Client: The target is a DUF2442 domain-containing protein from the PVC group, possibly just one domain of it: MDKLHDIEAVSFEGDCMRLVVDGTEHVFALQGISIRLLHASPEQRTNYEVSPSGYGIHWPAIDEDLSIDALLGVHHDLPRRASRATDPAR

The starting minibinder is: MSLIEKLFLFLIKYFEFLEVDGENYRFYEKNGKFYIRRIGENRSPSREMTEEEIKYYLKYLIEFYKALQ

Here is the predicted structure of the unmutated complex.
């Protein structure tokens, strides 16, 4: 089974996190994505686990989880339940 | 462990994360029990899943797995 993403690099500089996902570099301001990572020590930040599918990253020392698709704004739709069939944005 | 639980275990070990209706979840197994939490802006504490929840989310994991093949 192929991975959803190849997470090739995870690093931090100042208040930013740098990810290399599927060969493309992305830089995120931590204030906008994780207060826990923003205030974490360098040692806590580097203590992470990437999921086998490449779907997300877990930081056990600070109990933080980030979804790669949520960070990138990518959406892998599943069949929606019929409770609200009309998307308000369309 | 039931067949449903064995399949669920297989899928969550591979994915660990799932989006359903705009909410992102993380699943994991510990000591033969399954746990769920919301992640991101609406994060929640982890809690043990019921059998009904396992069946509910298994349906979505199967569909997601099929969509990726």
């Amino acid at each position: 089974m192929d991975k959803l993403h190849d997470i090739e690099a995870v690093s931090f500089e100042g208040d930013c996190m740098r990810l290399v996902v599927d060969g493309t570099e992305h830089v995120f301001a931590l204030q906008g994505i994780s207060i826990r990572l923003l205030h974490a020590s360098p040692e806590q930040r580097t203590n992470y686990e990437v999921s086998p599918s490449g779907y997300g990253i877990h930081w056990p020392a600070i109990d933080e989880d980030l979804s790669i698709d949520a960070l990138l704004g990518v959406h892998h739709d599943l069949p929606r339940r019929a409770s609200r069939a009309t998307d308000p944005a369309r | 462990m039931s067949l449903i639980e064995k399949l669920f275990l297989f899928l969550i070990k591979y994915f660990e994360f799932l989006e359903v209706d705009g909410e992102n979840y993380r699943f994991y197994e510990k000591n033969g029990k399954f746990y769920i939490r919301r992640i991101g802006e609406n994060r929640s504490p982890s809690r043990e899943m019921t059998e009904e929840e396992i069946k509910y989310y298994l349906k979505y994991l199967i569909e997601f797995y099929k969509a990726l093949q």

Consultant: All structures and binding effects here are computed predictions, not measurements.

Client: What happens on changing the binder's arginine 26 to tyrosine?

Consultant: Predicted affinity falls, so the start remains the running best. This change removes a positive charge from the second strand, but neither design has a reliable pose, so contacts cannot explain it.

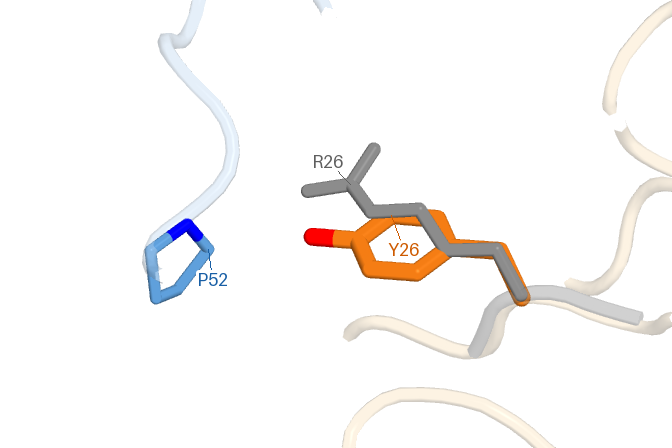
Arginine 26 to tyrosine near target Pro52, with old side chains gray, new ones orange and target residues blue. Throughout, dashed lines are the polar contacts of just the one model drawn; the description keeps to bonds found in a majority of the models.

Client: What about tyrosine 14 to phenylalanine, glutamate 16 to aspartate, tyrosine 56 to glutamate and lysine 59 to aspartate?

Consultant: Predicted affinity rises, and all four carry forward. A credible pose emerges. Binder Phe14, in the first helix, rests against target Pro52, with a backbone hydrogen bond to Ser53. The binder's loop residue Asp16 hydrogen-bonds to target His58, while its second-helix Glu56 and Asp59 form salt bridges with target Arg80 and Arg81. No single change can take the credit.

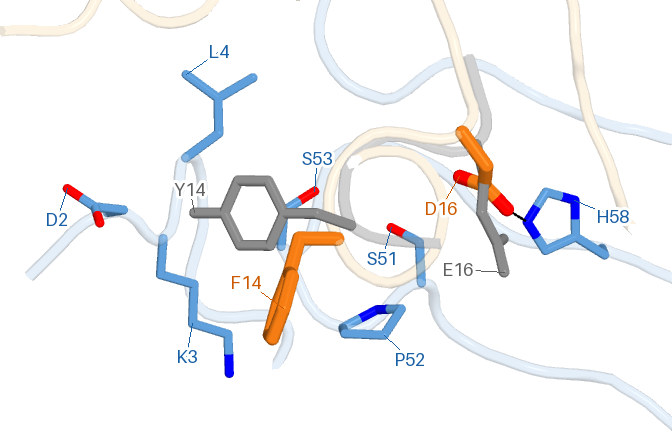
Tyrosine 14 to phenylalanine and glutamate 16 to aspartate, with target Ser51, Pro52, Ser53 and His58.

Client: And arginine 37 to leucine, aspartate 59 to leucine, tyrosine 65 to phenylalanine and glutamine 69 to arginine?

Consultant: Predicted affinity falls sharply, and the pose becomes uncertain. In the running best, binder Arg37 on the third strand pairs with target Asp63 and Asp65, and binder Asp59 with target Arg81. Leucine cannot form salt bridges, which may explain the loss. The other two positions have no consistent target contact.

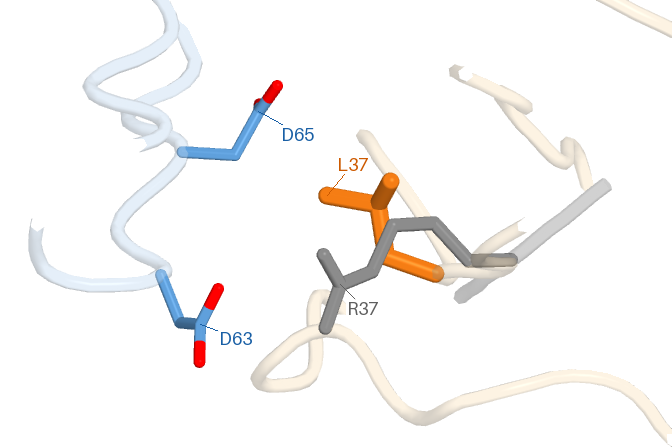
Arginine 37 to leucine, with target Asp63 and Asp65.

Client: How about leucine 18 to lysine, tyrosine 60 to glutamine, glutamate 63 to leucine and phenylalanine 64 to lysine?

Consultant: There is a large fall in predicted affinity, with no dependable pose. The binder's strand residue Leu18 only grazes the target, but its second helix does more: Tyr60 lies against target Leu78, Arg80 and Arg81, Glu63 pairs with Arg81, and Phe64 meets Tyr55 and His76. Removing two rings and a salt bridge together plausibly unseats that helix.

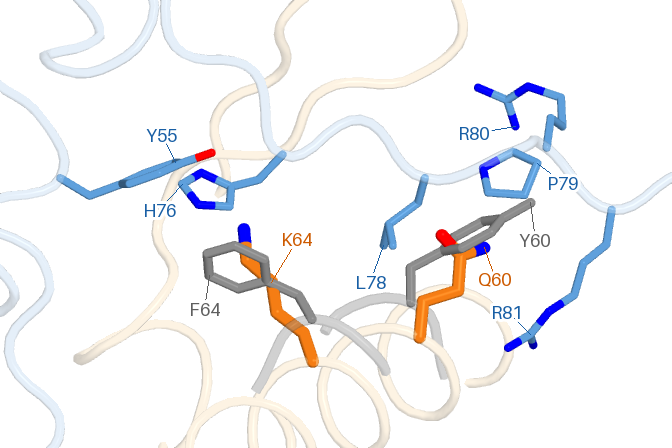
Tyrosine 60 to glutamine and phenylalanine 64 to lysine, with target Tyr55, His76, Leu78, Arg80 and Arg81.

Client: What does glutamate 19 to asparagine do?

Consultant: Predicted affinity falls, and the binder's placement is unclear. Its first-strand Glu19 hydrogen-bonds to target His75 and, backbone to backbone, to Leu78, though it sits near the like-charged Asp77. Asparagine removes that repulsion but may be too short to reach His75.

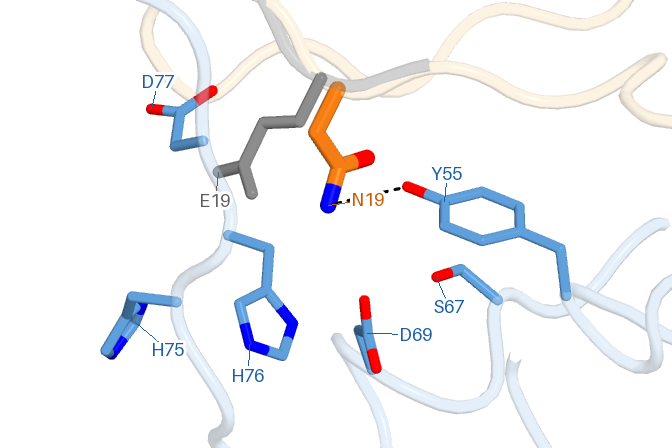
Glutamate 19 to asparagine, with target His75, His76 and Asp77.

Client: And aspartate 16 to glycine with aspartate 59 to lysine?

Consultant: Predicted affinity rises sharply, making this the running best. Binder Gly16 gives up the hydrogen bond to target His58 and just brushes Ser51, while binder Lys59 loses the bridge to target Arg81. The pose shifts: the backbones of binder Phe14 and Phe15 gain hydrogen bonds to target Ser53 and Ser51, and binder Glu19 leaves target His75 and Asp77. Glycine's flexibility may let the loop settle closer, though this step alone cannot separate the changes.

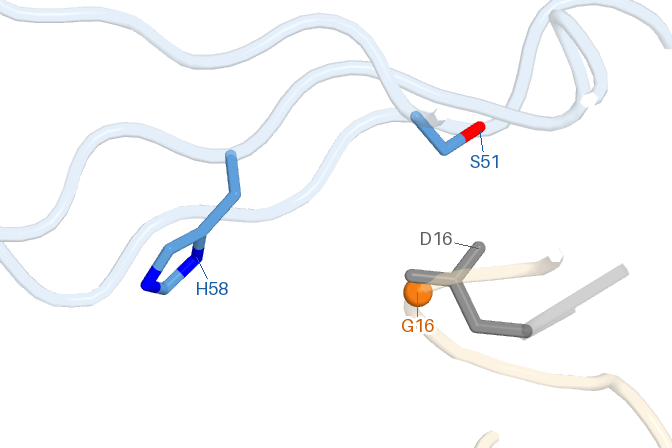
Aspartate 16 to glycine, with target Ser51 and His58.

Client: What comes of phenylalanine 17 to leucine?

Consultant: Predicted affinity falls. The binder's loop residue Phe17 spreads across target Tyr55, Gly56, Asp65, Leu66 and Ser67, whereas leucine reaches only Tyr55 and Ser67. Binder Arg37 gains a bridge to target Asp65, but binder Arg43 loses one to Asp63. A broad, flat ring seems to fill this site better.

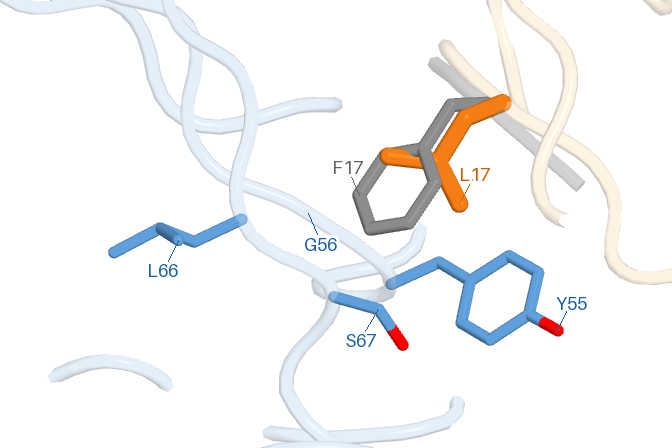
Phenylalanine 17 to leucine, with target Tyr55, Gly56, Leu66 and Ser67.

Client: Suppose we change phenylalanine 14 to leucine and alanine 67 to phenylalanine?

Consultant: Predicted affinity falls steeply, and no convincing pose remains. Binder Phe14 lies against target Pro52 and Ser53, while second-helix Ala67 barely reaches target Pro79. Rings often stack well on proline, so leucine may fit less well, but added bulk at 67 could also be responsible.

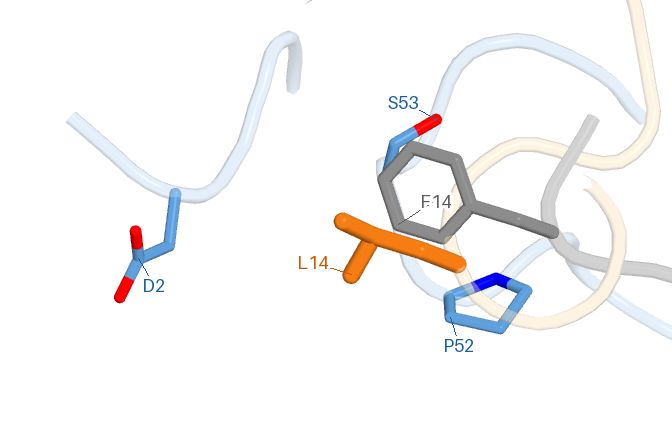
Phenylalanine 14 to leucine, with target Pro52 and Ser53.

Client: What about glycine 16 to aspartate alone?

Consultant: The fall in predicted affinity is large. Binder Asp16 regains its hydrogen bond to target His58, but the pose shifts, and binder Phe14 and Phe15 lose the backbone bonds they had gained to target Ser53 and Ser51. This isolates glycine's benefit: the side-chain bond apparently comes at the expense of a better backbone fit.

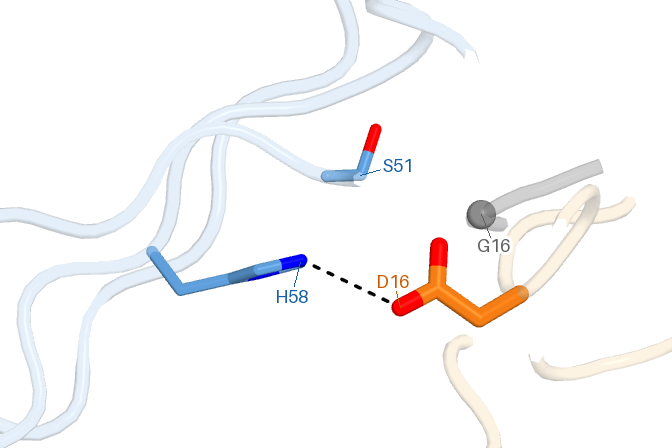
Glycine 16 to aspartate, with target Ser51 and His58.

Client: And leucine 68 to glutamate?

Consultant: Predicted affinity falls a long way. Binder Leu68, ending the second helix, nestles against target Asp2, Lys3 and Leu4. Glutamate instead hydrogen-bonds to target His76, and the shifted binder loses backbone bonds to target Ser51, Ser53 and Tyr55. A charge seems poorly suited to a spot where leucine offers nonpolar packing.

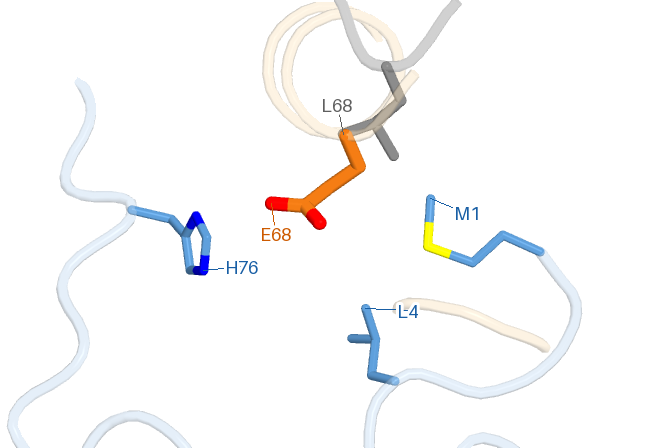
Leucine 68 to glutamate, with target Met1, Leu4 and His76.

Client: How does arginine 26 to histidine fare?

Consultant: Predicted affinity falls sharply, leaving the pose in doubt. Binder Arg26 lies against target His58, hydrogen-bonds to it and forms a salt bridge with Asp65. Histidine is shorter and mostly neutral, so it probably cannot serve both partners. The earlier tyrosine also lacks the charge.

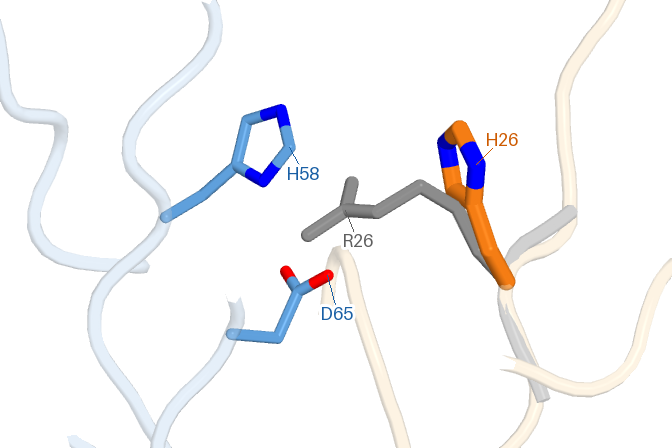
Arginine 26 to histidine, with target His58 and Asp65.

Client: What about phenylalanine 17 to threonine with phenylalanine 64 to leucine?

Consultant: They bring a large fall in predicted affinity. Binder Thr17 keeps only target Asp65 from the ring's broad patch. Binder Leu64 trades target Leu4, Tyr55 and Pro79 for Leu78, and the pose shifts. The loss at 17 echoes the leucine result there, but each change's share is unknown.

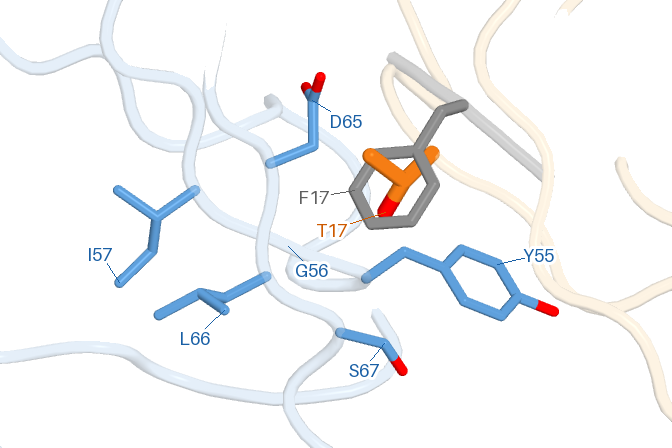
Phenylalanine 17 to threonine, with target Tyr55, Gly56, Asp65, Leu66 and Ser67.

Client: And isoleucine 39 to valine with arginine 43 to alanine?

Consultant: Predicted affinity falls. Both sit in a binder loop, where Val39 touches target Asp65 just as isoleucine does. Binder Ala43, however, loses arginine's salt bridge and hydrogen bond to target Asp63. That is the likelier cause, even though the arginine sits near the target's like-charged Arg36.

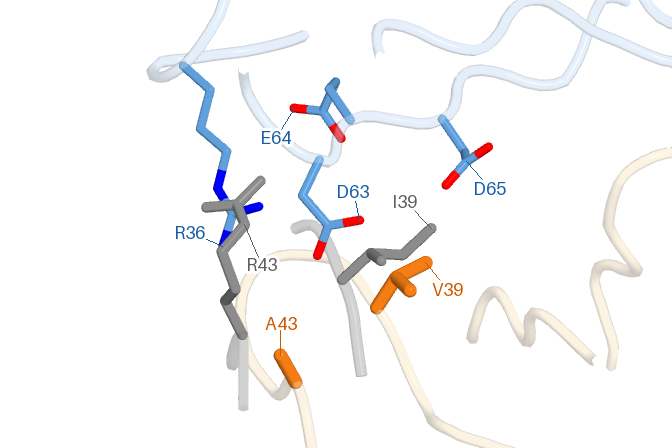
Arginine 43 to alanine and isoleucine 39 to valine, with target Arg36, Asp63 and Asp65.

Client: What happens with glutamate 63 to proline and leucine 68 to histidine?

Consultant: Predicted affinity falls markedly, and the pose moves. Binder Pro63 still touches target Pro79, but proline tends to disrupt helices. Binder His68 keeps target Leu4 and adds His76 while losing Asp2 and Lys3. Either a distorted helix or the more polar residue at 68 could be to blame.

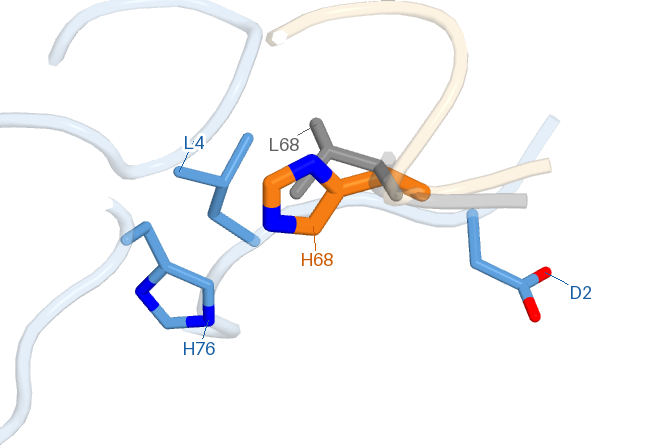
Leucine 68 to histidine, with target Asp2, Leu4 and His76.

Client: How about arginine 26 to glutamate, isoleucine 39 to methionine, phenylalanine 64 to leucine and lysine 66 to arginine?

Consultant: Predicted affinity falls steeply, without a trustworthy pose. Binder Glu26 would put a negative charge beside target Asp65, making it a strong suspect given the other results there. Still, packing at binder positions 39 and 64 may also suffer. Its Lys66 has no lasting target contact to lose.

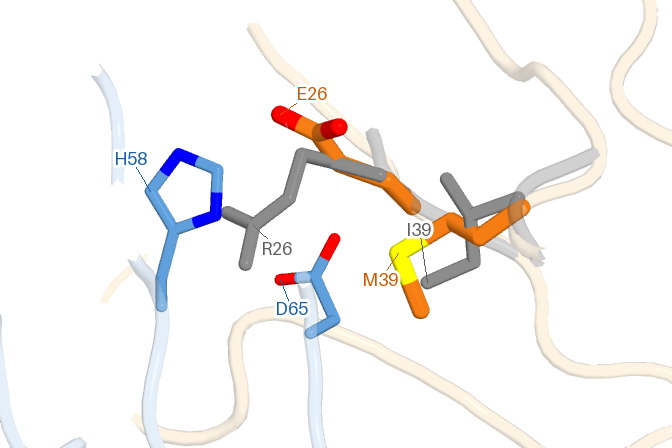
Arginine 26 to glutamate and isoleucine 39 to methionine, with target His58 and Asp65.

Client: And glutamate 56 to tyrosine with lysine 59 to aspartate?

Consultant: Predicted affinity rises, and both join the running best. Binder position 56 stays out of steady contact, while Asp59 now lightly touches target Arg81. The pose shifts, taking binder Glu63 and Phe64 off target Pro79. Aspartate may suit the nearby arginine better than lysine does, but these contacts hardly explain the gain.

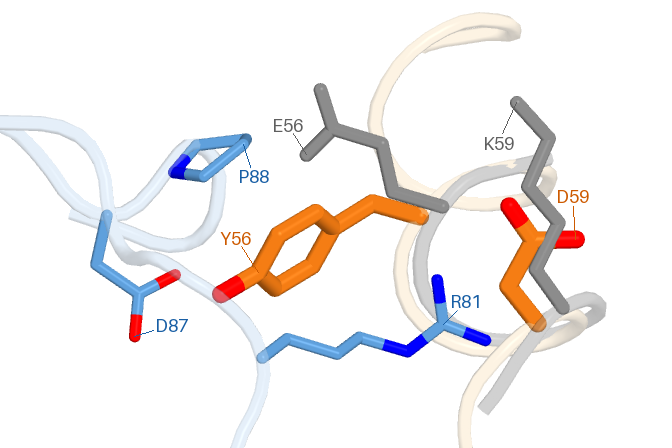
Glutamate 56 to tyrosine and lysine 59 to aspartate, with target Arg81, Asp87 and Pro88.

Client: What does phenylalanine 64 to methionine do?

Consultant: Predicted affinity rises, so methionine stays. Binder Phe64 touches target Leu4, Tyr55, His76 and Leu78, whereas Met64 keeps only Tyr55. Binder Leu68 also loses a backbone bond to target Met1. A flexible nonpolar chain may fit with less strain, though the contacts do not account for the improvement.

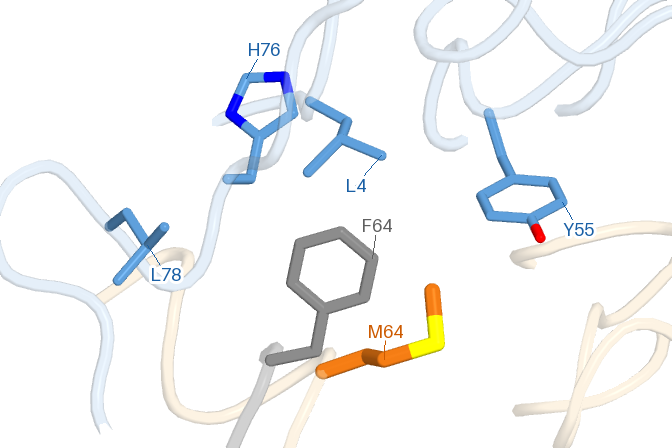
Phenylalanine 64 to methionine, with target Leu4, Tyr55, His76 and Leu78.

Client: Which design is best overall?

Consultant: This one, with a confidently modelled interface and predicted affinity far above the start. Its net changes are tyrosine 14 to phenylalanine, glutamate 16 to glycine, lysine 59 to aspartate and phenylalanine 64 to methionine: MSLIEKLFLFLIKFFGFLEVDGENYRFYEKNGKFYIRRIGENRSPSREMTEEEIKYYLDYLIEMYKALQ

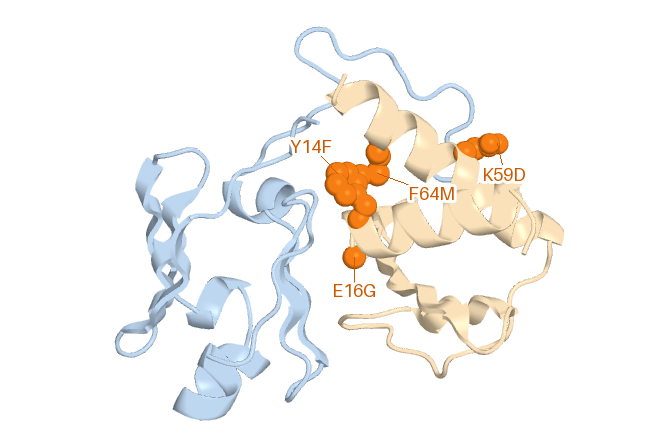
The final complex, with the target pale blue, the binder pale orange and side chains differing from the start as orange spheres.

Client: What does this target want from a binder?

Consultant: The predictions favor a close fit along target Ser51 to Tyr55, with backbone hydrogen bonds from binder Phe14, Phe15 and Glu19, and glycine at 16. They favor aromatic rings at binder 14, against target Pro52, and especially 17, across target Tyr55, Gly56 and Asp65 to Ser67.

The target's acidic Asp63 and Asp65 suit arginines at binder 26, 37 and 43, with the clearest evidence at 26 and binder Ile39 packing alongside. On the second helix, nonpolar side chains are favored: methionine at 64 against target Tyr55, and leucine at 68 against target Asp2 and Leu4.

The predictions argue against aspartate at binder 16, smaller side chains at 17, removing those arginines, and glutamate at 68. They also caution that a new hydrogen bond can be a poor trade if the binder shifts and gives up its backbone bonds to the target.